Designing a minibinder for lumazine synthase

The target is 6,7-dimethyl-8-ribityllumazine synthase from Pentapetalae: MFSCDSCGLFSLTNFIWGQHKVVARFNEIVTKQLLEGALETFKKYSVREEDIDVVWVPGSFEIGVVADRLGRSRNYHAVLCIGAVIRGDTSHYEAVANTAASGVFSAGLNSGVPCIFGVLTCDNMEQALNRAGGKSGNKGAEAAVTAIEMASLFEHHLK

The starting binder is: MKYYFELPGVEDDKRLKALILMYLRSFFADDDLSESDFEALAEMFQEIVGEHFPDVRISITPED

The predicted pose of the binder on its target:
């Protein structure tokens, strides 16, 4: 039904880092698994490896700005934003999670390109691991399916 | 989805409607969303849509 062979490029925006050393180390483990799930999904749906650009960003605050630039470039059928924000004892969790959500949302509205929010926002590492390829599936893989569906929808059904 | 959404004003832009529906599903489909997190997300969602499209009105209300 969908096709990624016409001139489709998928961009993955990934960030490794939270604002605390412990969170950043756990986030890197989670983010890598999310990315692997997304890449496996793209392969399953015959998205060519050369049509996928992976861009690493320093952290959650940067994901929206980078997604906006990638969307505005018109080089991509979709921008998949992958990351993890794990709640701590600080007020920074809410600011980071909300900035990531609003940034990706604004990037999609500004660019007119689907910018998929595949950022985990979790209370603890156990929840994050369960949603990054554990008991609750893989949020990165789910977001990749959404990216493929939206790219196909825009390319083939909504002109 | 446990919440009602109304999107008057976007009927003519099918791509915009699809984007807004995608984000609604992304932000509000989580079954473990706390009441305070829901209110914060709904406020953020409405503000961003209003900023980009002043003539669009978004209504996000909890199911009963």
């Amino acid at each position: 039904m969908f096709s990624c062979d016409s001139c489709g490029l998928f961009s993955l925006t990934n960030f490794i880092w939270g604002q605390h050393k412990v969170v950043a180390r756990f986030n890197e483990i989670v983010t890598k698994q999310l990315l692997e799930g997304a890449l496996e999904t793209f392969k399953k749906y015959s998205v060519r490896e050369e049509d996928i650009d992976v861009v690493w960003v320093p952290g959650s605050f940067e994901i929206g700005v980078v997604a906006d630039r990638l969307g505005r470039s018109r080089n991509y059928h979709a921008v998949l934003c992958i990351g993890a924000v794990i709640r701590g004892d600080t007020s920074h969790y809410e600011a980071v999670a909300n900035t990531a959500a609003s940034g990706v949302f604004s990037a999609g509205l500004n660019s007119g390109v689907p910018c998929i929010f595949g950022v985990l926002t979790c209370d603890n590492m156990e929840q994050a691991l369960n949603r990054a390829g554990g008991k609750s599936g893989n949020k990165g893989a789910e977001a990749a399916v959404t990216a493929i569906e939206m790219a196909s929808l825009f390319e083939h059904h909504l002109k | 989805m446990k919440y009602y959404f109304e999107l008057p004003g976007v009927e003519d832009d099918k791509r915009l409607k699809a984007l807004i529906l995608m984000y609604l599903r992304s932000f509000f489909a989580d079954d473990d969303l706390s009441e305070s997190d829901f209110e914060a997300l709904a406020e953020m969602f409405q503000e961003i849509v209003g900023e980009h499209f002043p003539d669009v009105r978004i209504s996000i209300t909890p199911e009963d």

The site is a largely hydrophobic stretch of the target, where the strand carrying I116 and F117 runs between a helix bearing F105 and L109 and another bearing M150 and F154. The binder lays two helices against it. Residues numbered up to 64 are the binder's, and all those with higher numbers are the target's. Every structure and binding outcome here is predicted, and none is measured. Each design is compared with its parent, the best design so far.

1. What does K14P + F27L + E39D do to the starting binder? In helix 1, K14 touches L158, and F27 lies against A101, F105 and F117. E39, in helix 2, has no lasting target contact. Computed binding goes down sharply. P14 still reaches L158 and D39 stays clear of the target, but L27 holds none of the phenylalanine's contacts. That loss may matter, as may putting proline, which lacks a backbone NH, into a helix.

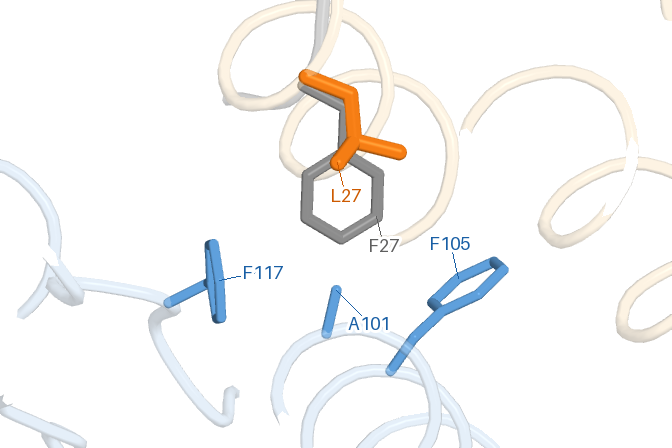
F27L beside target A101, F105 and F117, with the old side chain gray, the new one orange and target residues blue. These views use one predicted model apiece and draw its polar contacts as dashes; the text counts only contacts that most of the models share.

2. How does Y23M + S26M + D30E fare? Y23, in helix 1, rests on V104, F105, G108 and C115 and hydrogen-bonds to the backbone of V104 and C115. S26 grazes F117, and loop residue D30 grazes R131. The design ranks far lower. M26 reaches I116, F117 and T146, and E30 forms salt bridges with R131 and K139. However, M23 cannot make the tyrosine's hydrogen bonds and F27 leaves F105, losses that may outweigh the gains.

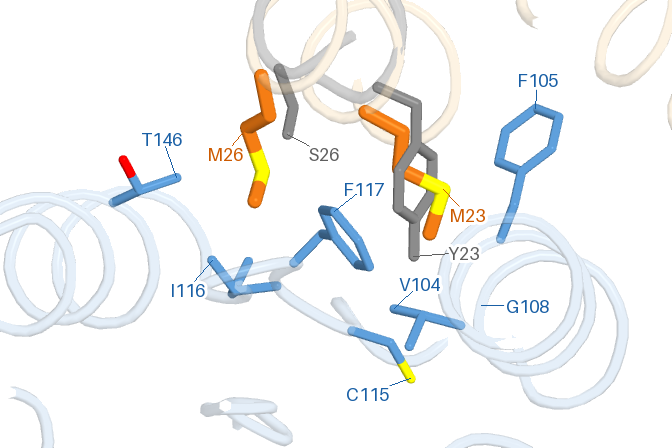
Y23M and S26M with target V104, F105, C115, I116, F117 and T146.

3. What follows from three tryptophans, R15W + Y23W + S26W? R15, in helix 1, touches F154 and L158 and hydrogen-bonds to their backbones. Y23 bonds to the backbone of V104 and C115, and S26 only brushes F117. A weaker binder is expected. W26 spreads along F117 to L120, but W15 and W23 lose those hydrogen bonds, and the binder shifts, taking L19 away from G112, P114 and F154. The bulky rings probably force the move.

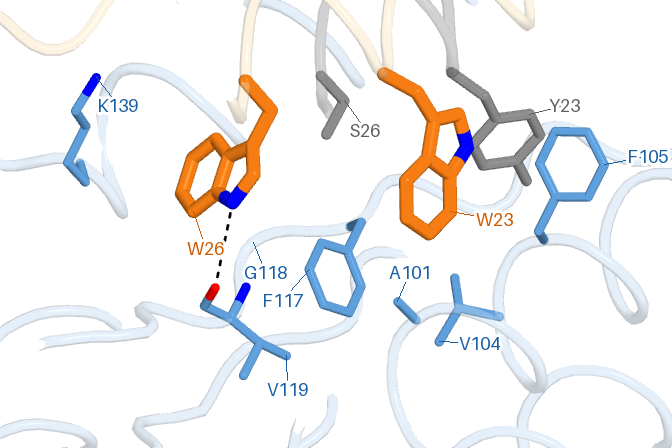
Y23W and S26W among target A101, F105, F117, V119 and K139.

4. Where does A18K + M22V + Y23V rank? Along helix 1, A18 skims M150, L153, F154 and L158, M22 lies on I116, T146 and M150, and Y23 sits by F105 and C115. It falls far below the parent, and the binder cannot be placed reliably. Valine is short and a poor helix former, while lysine brings charge to a hydrophobic patch. Either could contribute.

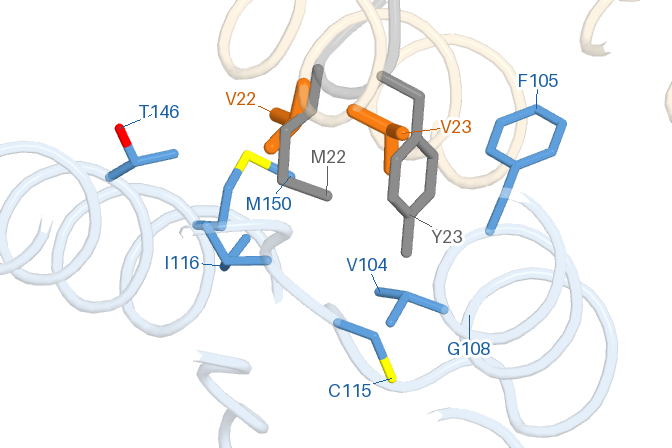
M22V and Y23V with target F105, C115, I116, T146 and M150.

5. And R15K + F27L + H52Y? R15 holds F154 and L158, and F27 touches A101, F105 and F117. H52, in helix 2, meets S106 and L109 and hydrogen-bonds to N110. Computed binding drops steeply. No dependable bound structure emerges, so there are no new contacts to explain the drop.

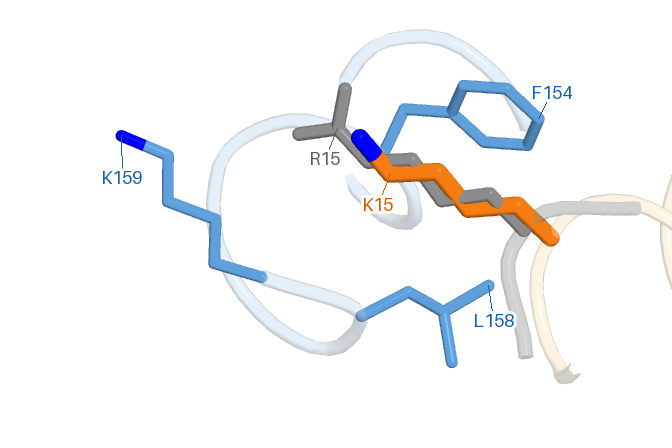
R15K near target F154, L158 and K159.

6. What comes of R15M + F27V + D30N + F53Y? R15 bonds to the backbone of F154 and L158, F27 covers A101, F105 and F117, D30 grazes R131, and loop residue F53 touches L109. This is expected to be a much weaker binder, with an uncertain position on the target. Methionine cannot reproduce arginine's hydrogen bonds and valine has little reach, but the individual effects cannot be separated.

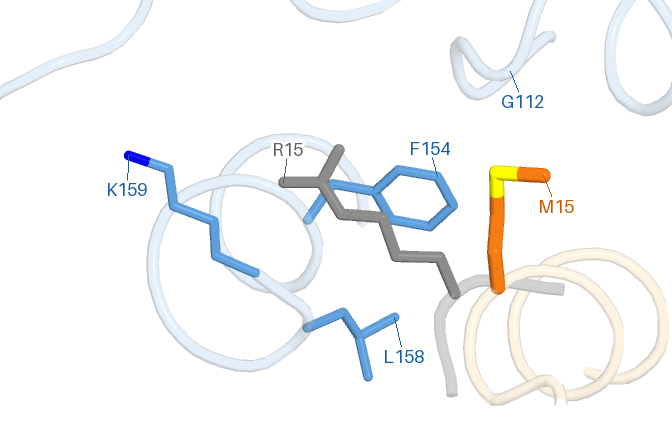
R15M near target G112, F154, L158 and K159.

7. Does F27N + D30K + I48L change the prediction? F27 sits among A101, F105 and F117, D30 is just within reach of R131, and I48, in helix 2, lies on S102 and F105. The design ranks far lower and has no trustworthy placement. Plausibly, polar asparagine suits the aromatic patch poorly, and lysine is repelled by R131.

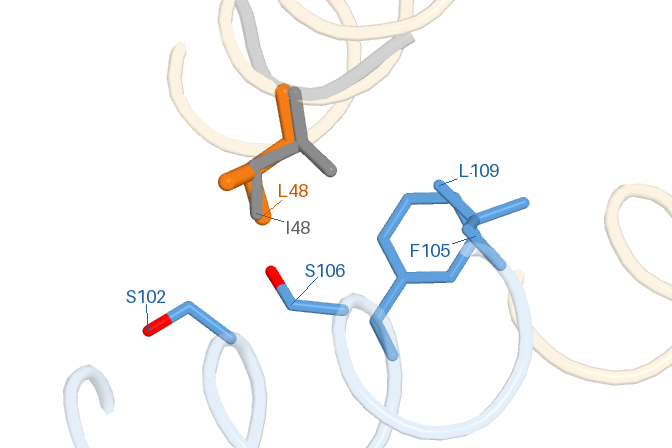
I48L with target S102, F105, S106 and L109.

8. What is the effect of K2G + M22A + Y23M + S59K? K2 and S59 lie in the binder's strands, with no regular target contact. M22 touches I116, T146 and M150, and Y23 bonds to the backbone of V104 and C115. Computed binding stays about level, and the parent is kept. A22 retains only M150, while M23 touches F105, G108, L109 and C115 without hydrogen bonds. New contacts of I20 with L109, L24 with F105 and M44 with N98 may compensate.

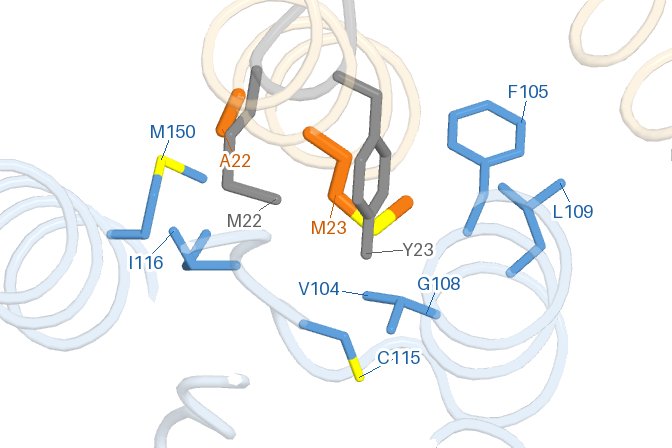
Y23M and M22A with target F105, G108, L109, C115, I116 and M150.

9. How does I20V + Y23M + F27L + H52Y compare? I20, in helix 1, brushes L109, Y23 and F27 both touch F105, and H52 hydrogen-bonds to N110. Computed binding goes down a long way. V20 still brushes L109, but M23 and Y52 lack the old hydrogen bonds, L27 keeps only F105, and V49 loses F105. Since design 8 tolerates Y23M, the accumulated losses are a likelier cause than that substitution alone.

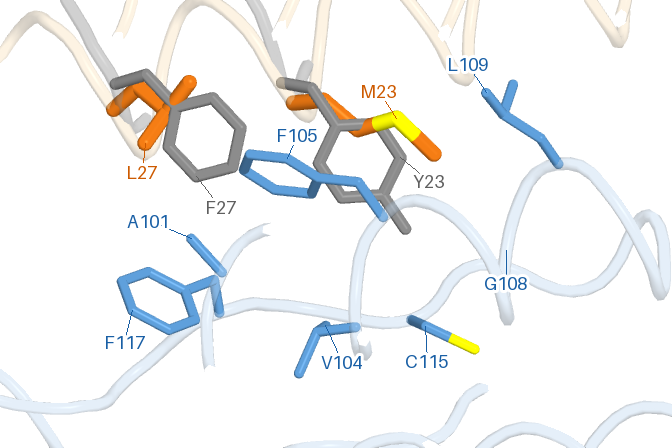
Y23M and F27L with target A101, F105, G108, L109 and F117.

10. What about A18M + M22L + F45M, all hydrophobic exchanges? A18 skims the surface around M150 and F154, M22 rests on I116, T146 and M150, and F45, in helix 2, touches F105. The design ranks well below the parent, by a wide margin, and its binding arrangement is unresolved. Shape may be the issue: position 18 could lack room for methionine, or the binder could miss the ring of F45.

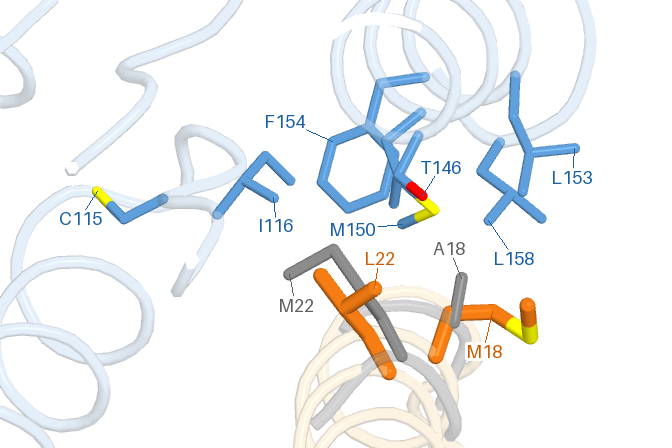
M22L and A18M with target I116, T146, M150, L153 and F154.

11. How does L19M + Y23Q + D37E turn out? L19, in helix 1, touches G112, P114 and F154, Y23 bonds to the backbone of V104 and C115, and D37, in helix 2, pairs with R87. The expected result is a weaker binder. M19 adds G108 and V113. Q23 preserves the hydrogen bonds but otherwise rests only on F105, and E37 keeps R87 while approaching the like-charged E94. Lost ring packing or charge repulsion could be responsible.

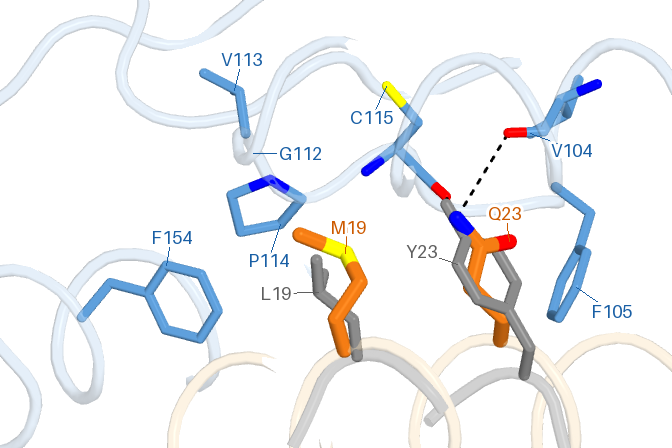
L19M and Y23Q with target V104, F105, G112, P114, C115 and F154.

12. What happens with D30E + S36R + D37E + A40F? D30 grazes R131 and D37 pairs with R87, while S36 and A40, in helix 2, have no lasting target contact. Computed binding goes up, and this design becomes the parent. The binder shifts, and F40 lies against Y93, E94 and A97. R36 forms a salt bridge with D123 and E37 with R131, which E30 also touches. Y23 now bonds to the backbone of A101, and I20 meets F105. The added aromatic contact and charge pairs probably outweigh like charges near R87, D123 and E142, though no substitution is isolated.

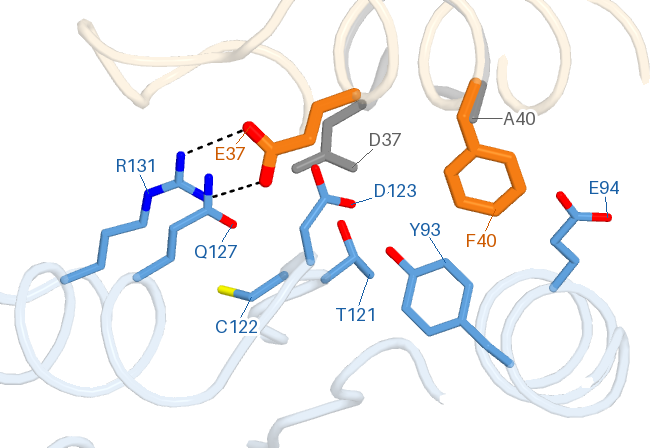
D37E and A40F with target Y93, E94, D123 and R131, the old binder overlaid on the new pose.

13. Where does I20V + Y23M + E30F + H52K stand against this parent? I20, Y23 and H52 all touch F105. Y23 also bonds to A101, H52 bonds to S106, and E30 lies against R131. It is expected to be a far weaker binder. V20 and M23 stay on F105, and F30 reaches L120, R131 and K139, but K52 merely grazes L109. F53 loses L109, and D32 loses its backbone hydrogen bond to R131. The interface seems to loosen in several places at once.

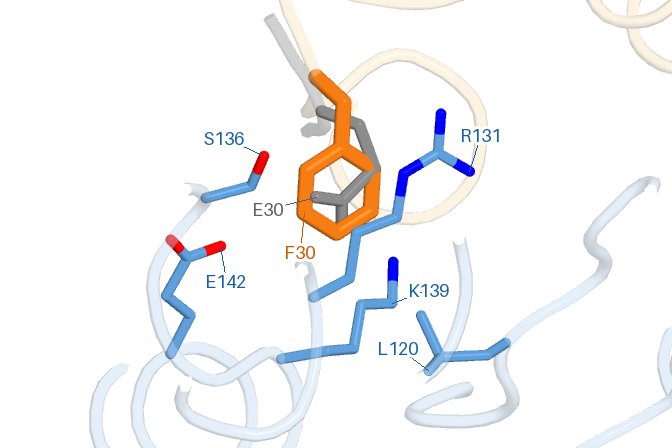
E30F with target L120, R131, S136, K139 and E142.

14. What does R15K + Y23M + E30P + L41K do? R15 now bonds to the backbone of G112 and L158, Y23 touches A101, F105 and F117, E30 meets R131, and L41, in helix 2, brushes T121. The ranking is essentially unchanged, so the parent stays. K15 keeps F154 and L158 without hydrogen bonds, M23 keeps only F105, and P30 touches R131 and K139. New hydrogen bonds from K41 to T121 and from R25 to T146 may offset the losses.

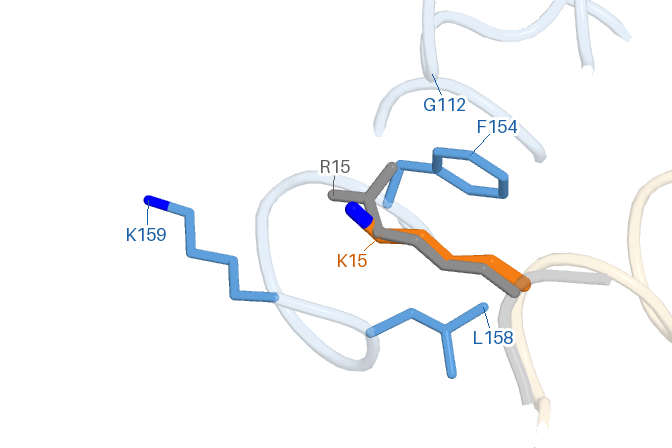
R15K with target G112, F154, L158 and K159.

15. How does L19M + S26M + F27L fare? L19 touches F154, S26 touches F117 and makes a backbone hydrogen bond to K139, and F27 lies on A101 and F117. A stronger binder is expected, and these substitutions are carried into a new parent. M19 adds G108. M26 keeps the serine's contacts and extends to I116, A143 and T146, L27 retains F117, and R25 gains a salt bridge with E149. The flexible methionines probably fill spare hydrophobic space. All three substitutions appeared earlier in lower-ranking designs, so their value likely depends on the pose and their companions.

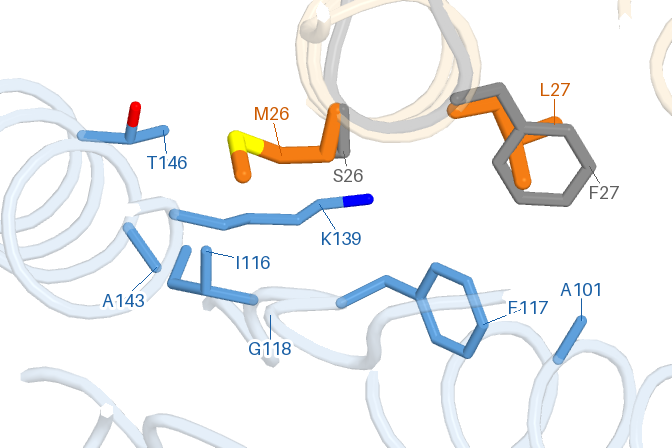
S26M and F27L with target I116, F117, K139, A143 and T146.

16. What results from R15K + M19L + E30D + R36E? R15 touches F154 and L158, M19 touches G108 and F154, E30 pairs with K139, and R36 lies against R87 despite their like charges. Computed binding goes down. K15 keeps its contacts and D30 pairs with both R131 and K139, but L19 loses G108, E36 has no lasting partner, and F53 leaves F105. The lost packing may count for more than the improved charge pairing.

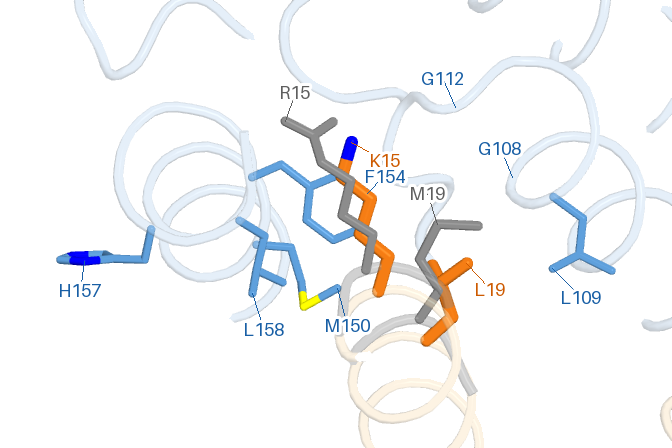
R15K and M19L with target G108, G112, F154 and L158.

17. What does I20V + Y23M + R25K bring? In helix 1, I20 touches F105, Y23 lies on A101, F105 and F117 and bonds to the A101 backbone, and R25 pairs with E149. The design ranks far lower. V20 and M23 keep the same neighbors, and K25 retains E149 and adds a hydrogen bond to T146. The tyrosine's hydrogen bond is gone, but designs 8 and 14 tolerate that, so the contacts do not explain a drop this large.

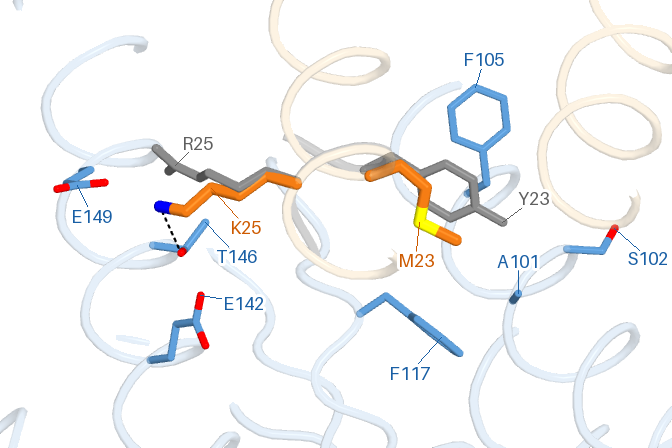
Y23M and R25K with target A101, F105, F117, T146 and E149.

Design 15 is the best overall. It ranks far above the start, has a confidently predicted interface, and carries L19M + S26M + F27L + D30E + S36R + D37E + A40F.

Its sequence is: MKYYFELPGVEDDKRLKAMILMYLRMLFAEDDLSEREFEFLAEMFQEIVGEHFPDVRISITPED

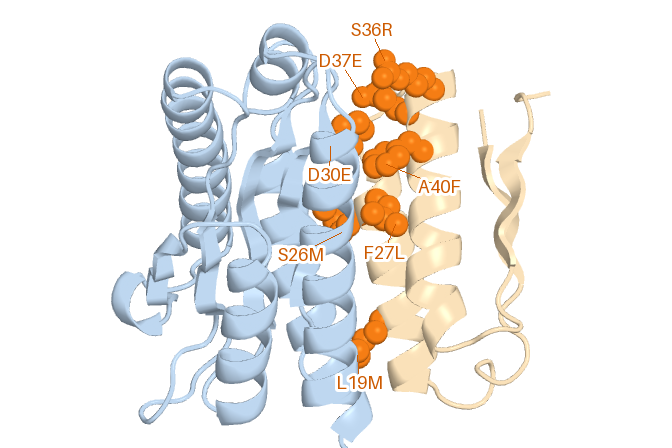
The final complex, with the target pale blue, the binder pale orange and side chains that differ from the start as orange spheres.

The predictions favor a broad hydrophobic face centered on the target's F105 and F117. The binder surrounds F105 with I20, Y23, I48, V49, H52 and F53. Methionines at 19, 22 and 26 reach F154, M150 and the I116 and F117 strand, while R15 covers L158. Tyrosine at 23 supplies both a ring and a hydrogen bond, and no design replacing it ranks above its parent. Leucine serves at 27 alongside M26, and an aromatic side chain at 40 extends the interface to Y93.

Around this face, the predictions favor acidic side chains at 30, 32 and 37, facing the target's K139 and R131, and a basic one at 25, facing E149. They argue against crowding helix 1 with tryptophans, combining I20V with Y23M, enlarging A18, replacing H52, or putting valine or asparagine at 27. Because every design changes several residues, these cautions apply most firmly to the combinations tried.